Designing a minibinder against a Catenulispora DUF1508 protein

The target is a DUF1508 domain-containing protein from Catenulispora, and the sequence used may be just one domain of it.

Target sequence: MPAALVVRSAQDGELTWVLLAANGRPLARSASAYRTDEALVAAWRELVVDRDALSIRLGRDGSGPDWWWTAALPARSTGGPGGRGRRGGTGPGDGAVVARSARGYLRPDQCRSGASGFLSALSGFSSRLR

The site spans the target's N-terminal strands, neighboring helices and C-terminal tail. The binder has 68 residues and lays its second strand alongside the target's first.

Starting design: SVTEEARLRPGERVLVMVDGDPVLVRDRFRPDAAPGTTVRGTVRDASGRRYRYVRELLPDDWVRIRVD

The two are predicted to dock like this:
């Protein structure tokens, strides 16, 4: 049973997504909120298409005991040698965080397994995007 | 056709990918609907292309959505 993507509306009308496992449990959530369906879907499509470029980081909130993961896409490339170096900003590590774990994990290995599950779910979605 | 199943809360929508096109389908059923209830409709993607769908209410707030 493949994962499902669900869209939620906040009180202010902003939209977020949650990726649910086949058993209905949340795997991941959007790191951002979106103003329109079109913006949310475009961001989701980019995430699935560019999933192999995702950088996963594990960490803990400074005040909490739980482990969390985030997923970031790299900063947009400005093109090859003819592009004239549009690499402004602080460096290649400034990618945008696009997704987060939907829950905290007690142990870092559980958190890492959760991130792996998220990446597997994205791979399943890539076949469904065509 | 493409089928998705998800456990949805009121107001939530599920994404269905149809021939590479993302389509968002709402789960709205009447509050007294019983499992097995189906609702048919149409929905548009971002390009304006229309799709027909059938939503089926399952137990425990699960919904099955089929899109042609």

All structures and binding outcomes here are computer predictions, not measurements. Each variant is built on the best design so far and compared with it.

The first variant puts p.Leu15Tyr and p.Leu24Gln on the binder: predicted binding is far down. Binder Leu15 sits on the second strand against target Leu5 and Trp44, and binder Leu24 on the third strand against target Val7, Asp37 and Val41. Both edits bring polar groups into a largely nonpolar patch, but the variant has no reliable placement on the target, and neither edit can be singled out.

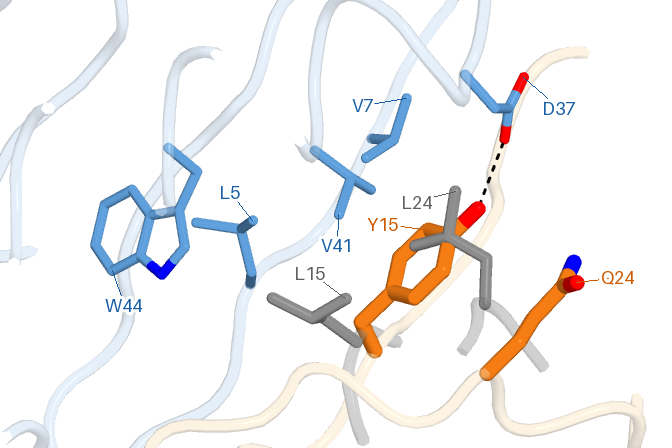
Binder p.Leu15Tyr and p.Leu24Gln near target Leu5, Val7, Asp37, Val41 and Trp44, with old side chains gray, new ones orange and target residues blue. The close-ups each come from a single predicted structure, whose polar contacts are dashed; the discussion ignores those that don't recur across predictions.

The modeled complex suggests that p.Leu8Asp greatly loosens binding. Binder Leu8, in a loop, rests on target Val6, whereas aspartate makes no lasting contact. A short, charged side chain is probably poor cover for valine.

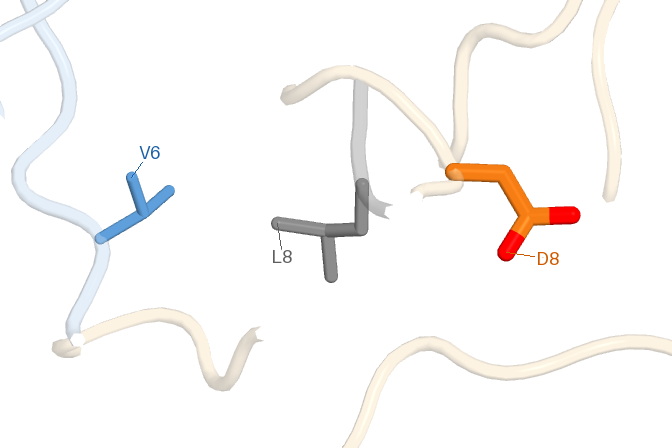
Binder p.Leu8Asp near target Val6.

The variant with p.Glu5Asp and p.Leu8Ile is predicted to reduce affinity. On the binder's first strand, Asp5 meets target Met1, which the glutamate only grazes, while Ile8 loses leucine's contact with target Val6. That loss may outweigh small gains elsewhere, though the edits are not separated.

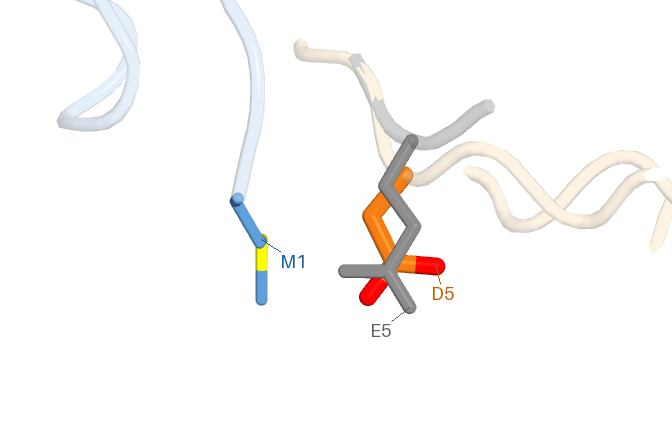
Binder p.Glu5Asp near target Met1.

With p.Glu5Val on the binder, predicted binding is up. Valine lies against target Met1, replacing glutamate's faint contact with target Met1 and Ala4. Aspartate also reaches Met1, so the benefit may come from valine's nonpolar surface or its preference for strands. The edit is carried forward.

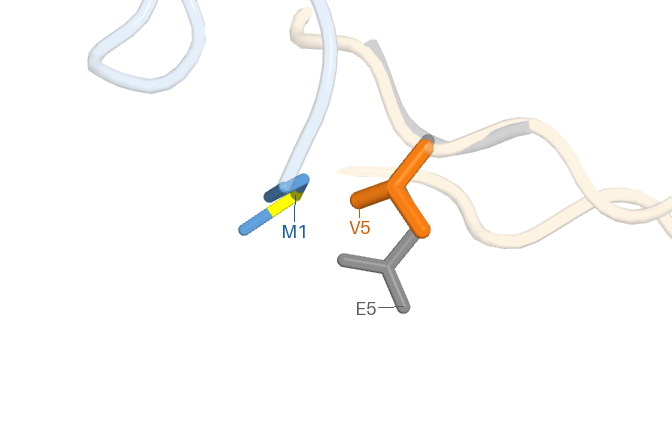
Binder p.Glu5Val near target Met1.

The modeled complex suggests that p.Ala46Leu tightens binding. Alanine in this binder loop touches only target Glu38, while leucine extends along the helix to Asp37 and Val41 as well, probably burying more nonpolar surface. This edit is also kept.

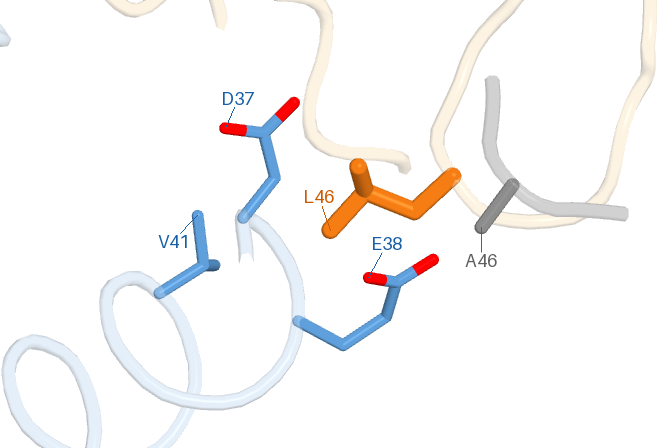
Binder p.Ala46Leu near target Asp37, Glu38 and Val41.

The p.Val14Thr variant lowers predicted affinity. Binder Val14, on the second strand, just brushes target Ala4, Leu5 and Val6. Threonine adds a hydrogen bond to the Leu5 backbone, but this may not repay the cost of taking its hydroxyl out of water.

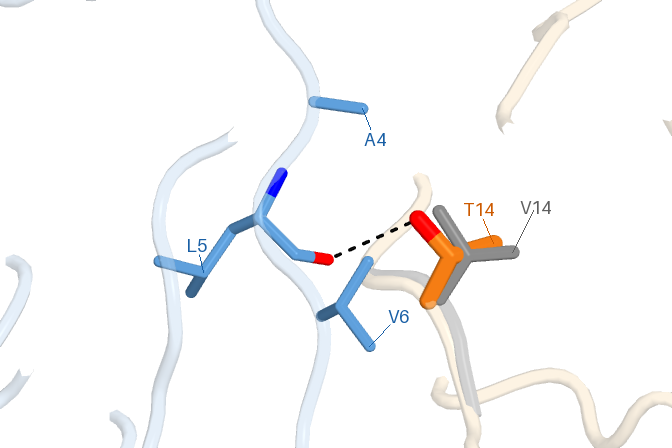
Binder p.Val14Thr near target Ala4, Leu5 and Val6.

With p.Arg13Leu, predicted binding drops sharply. Binder Arg13, on the second strand, makes a backbone hydrogen bond with target Val7 and a salt bridge with target Asp37. Leucine keeps the backbone bond and leans on Val7, but the salt bridge disappears, as does binder Leu46's contact with Asp37. The lost charge pair is the likely cause.

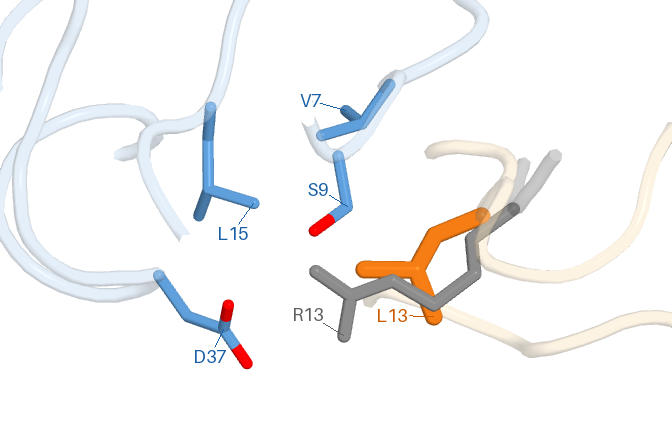
Binder p.Arg13Leu near target Val7, Ser9, Leu15 and Asp37.

The modeled complex suggests that p.Glu12Asp together with p.Arg13Leu loosens binding. Binder Asp12, also on the second strand, retains glutamate's contacts with target Val6 and Arg8, including the salt bridge to Arg8. The bridge to target Asp37 is again missing. The drop is smaller than with p.Arg13Leu alone, possibly helped by a new contact between binder Arg9 and target Arg8.

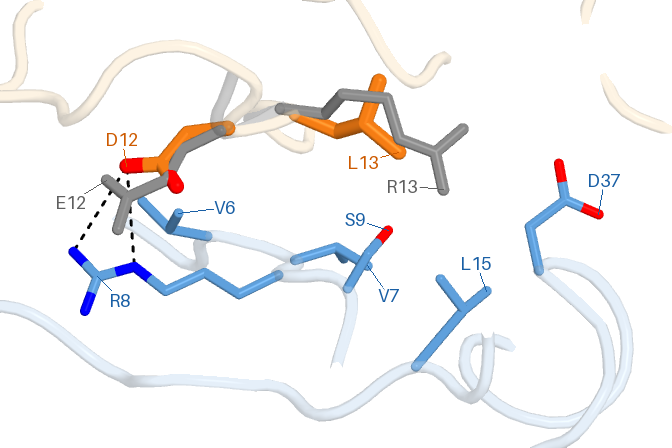
Binder p.Glu12Asp and p.Arg13Leu near target Val6, Val7, Arg8 and Asp37.

The p.Asp21Arg variant is predicted to be about neutral for affinity. Aspartate on the binder's third strand has no persistent partner, and arginine only skims target Arg45, so the charge reversal seems to matter little.

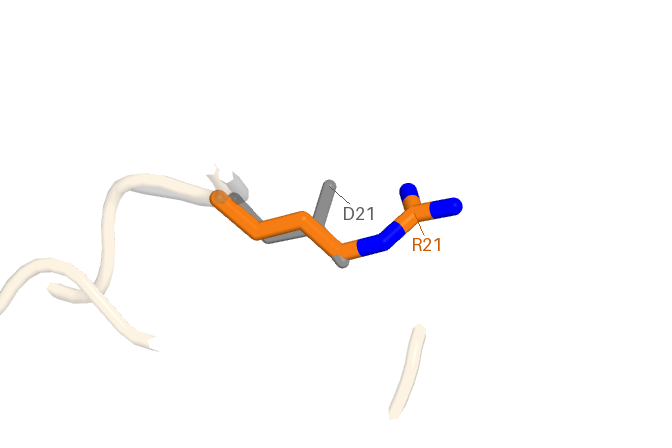
Binder p.Asp21Arg, with no target residue close enough to be drawn.

With p.Asp19Gly, predicted binding is essentially flat. This binder loop position makes only glancing contact with target Arg130 before and after, suggesting that its side chain contributes little.

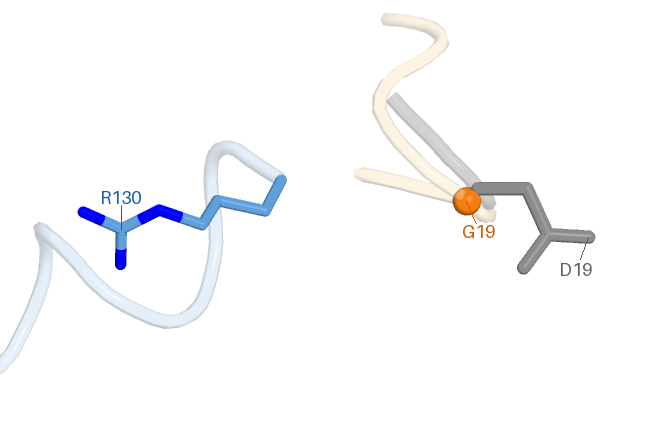
Binder p.Asp19Gly near target Arg130.

The modeled complex suggests that p.Arg13Leu with p.Met17Leu weakens binding. Binder Leu17, on the second strand, keeps methionine's contacts with target Arg128 and Leu129 and adds Phe125. Binder Asp19 and Asp21 engage target Arg130, which may soften the fall, but the salt bridges from binder Arg13 to target Asp37 and binder Glu4 to target Arg128 are both lost.

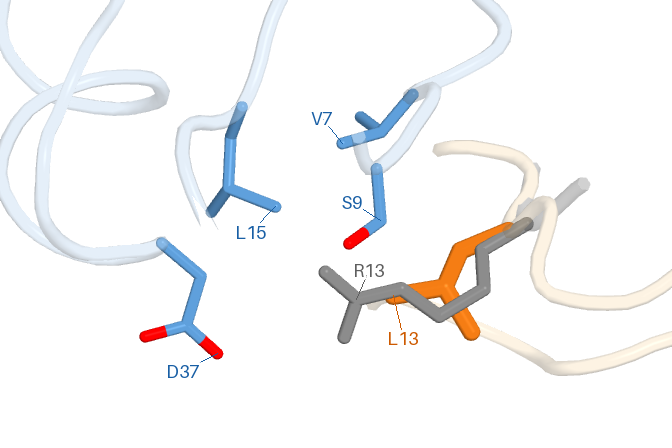
Binder p.Arg13Leu near target Val7, Ser9, Leu15 and Asp37.

The variant with p.Arg7Ser and p.Leu15Phe greatly reduces predicted affinity. Serine on the binder's first strand gives up arginine's light touch on target Leu20. Binder Phe15 keeps the backbone bond and packing with target Leu5 and adds Val7, Leu40 and Val41, yet binder Glu4 loses its bridge to target Arg128. The ring may be too bulky, though it is not tested alone.

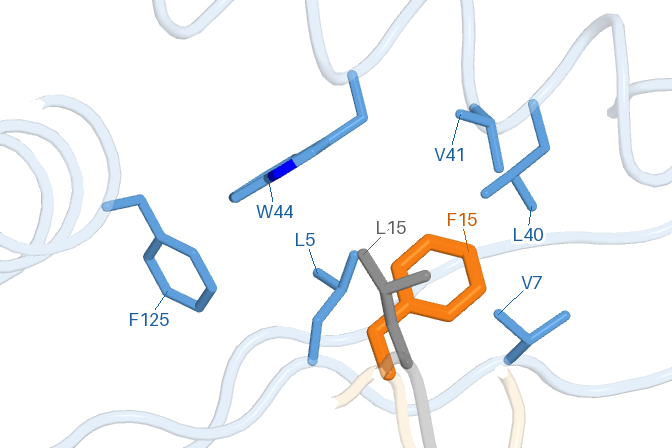
Binder p.Leu15Phe near target Leu5, Val7, Leu40, Val41, Trp44 and Phe125.

With p.Arg9Ala, predicted binding stays about level. Arginine in this binder loop sits near the like-charged target Arg8, and alanine has no stable contact. Any repulsion removed appears to be minor.

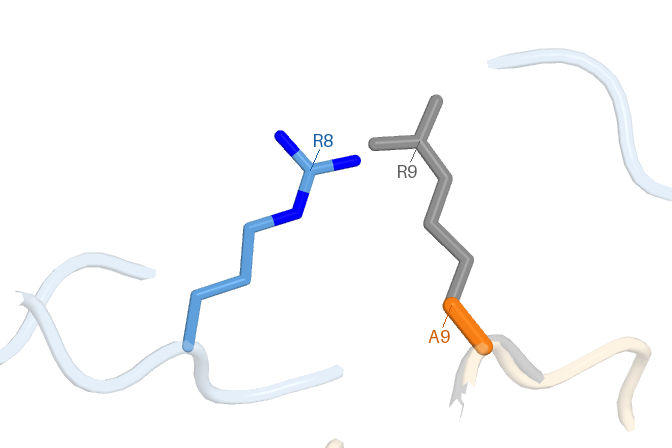
Binder p.Arg9Ala near target Arg8.

The modeled complex suggests that p.Arg9Tyr with p.Val14His loosens binding. Binder Tyr9 reaches target Leu20, and binder His14 presses against target Ala4. However, binder Leu8 comes off target Val6 and binder Trp62 off target Gly24, so the larger rings may displace useful contacts. Their separate effects are unknown.

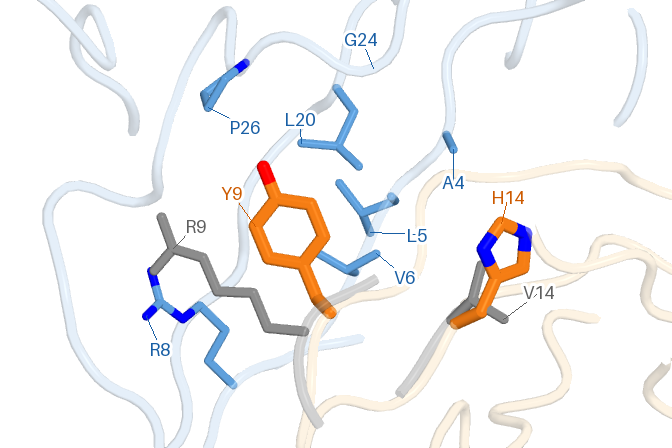
Binder p.Arg9Tyr and p.Val14His near target Ala4, Val6, Arg8, Leu20 and Gly24.

The variant with p.Arg9Lys and p.Pro22Leu cuts predicted affinity heavily. Binder Lys9 keeps a positive charge beside target Arg8. On the binder's third strand, Pro22 touches target Val41, and leucine adds Trp44, Arg45 and Leu129, while binder Leu46 leaves target Asp37. These contacts do not readily explain so large a loss, though proline's rigidity may matter.

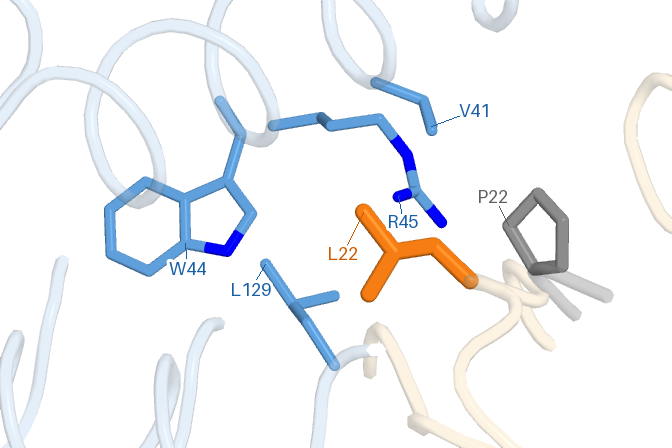
Binder p.Pro22Leu near target Val41, Trp44, Arg45 and Leu129.

With p.Glu12Asp and p.Thr38Val, predicted binding is up. Binder Asp12 preserves the contacts with target Val6 and Arg8, salt bridge included, while position 38, on the binder's fourth strand, stays clear of the target as either residue. Binder Leu15 gains target Val41 and Trp44, and binder Arg9 settles against target Arg8, but binder Leu8 leaves target Val6 and binder Met17 leaves target Arg128 and Leu129. The gain may reflect better seating of Leu15 and cannot be assigned to either edit. Both are carried forward.

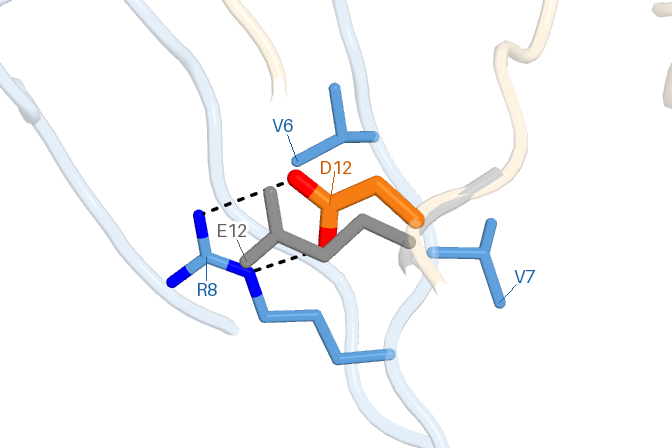
Binder p.Glu12Asp near target Val6, Val7 and Arg8.

The modeled complex suggests that p.Glu4Asp greatly loosens binding. Binder Glu4, on the first strand, forms a salt bridge with target Arg128. Aspartate has the same charge but holds no target contact, probably because it is one carbon too short.

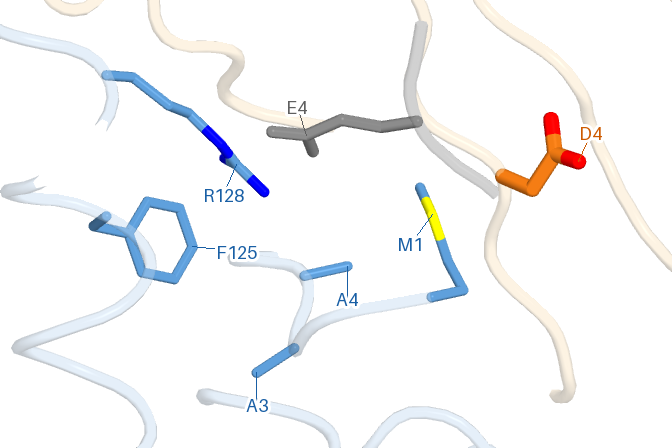
Binder p.Glu4Asp near target Met1, Ala3, Ala4, Phe125 and Arg128.

The best design overall carries p.Glu5Val, p.Glu12Asp, p.Thr38Val and p.Ala46Leu. It is predicted to bind far better than the starting design, with a confidently modeled interface.

Final design: SVTEVARLRPGDRVLVMVDGDPVLVRDRFRPDAAPGTVVRGTVRDLSGRRYRYVRELLPDDWVRIRVD

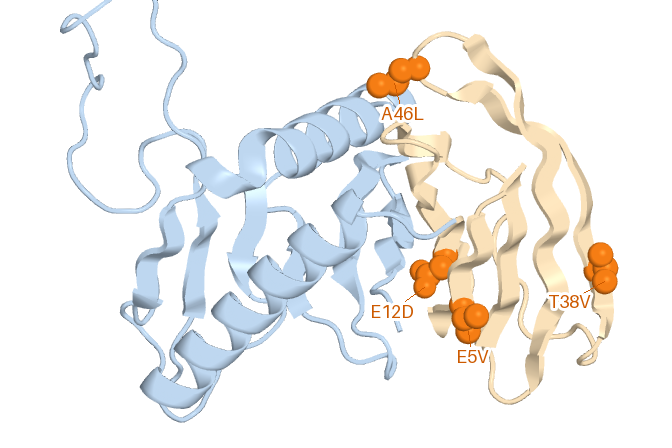
The final complex, with the target pale blue, the binder pale orange and side chains that differ from the start as orange spheres.

The predictions favor a binder whose positions 13 and 15 pair through their backbones with target Val7 and Leu5, supported by well-matched charges. These are glutamate at binder position 4 for target Arg128, arginine at 13 for target Asp37, and an acid at 12 for target Arg8. Around target Val41, they favor moderately sized nonpolar residues: leucine at binder positions 15, 24 and 46, and proline at 22, although the evidence for 15, 22 and 24 comes from paired edits. Valine is preferred at binder positions 5 and 14, and leucine at 8, even though its contact with target Val6 does not persist in the best design. Binder positions 9, 19 and 21 tolerate the single edits tried.

The predictions argue against shortening binder Glu4, removing the charge of binder Arg13, placing an acid at 8 and, less certainly, putting aromatic rings at 15. Extra contacts alone are a poor guide, since several variants gain them while losing predicted affinity.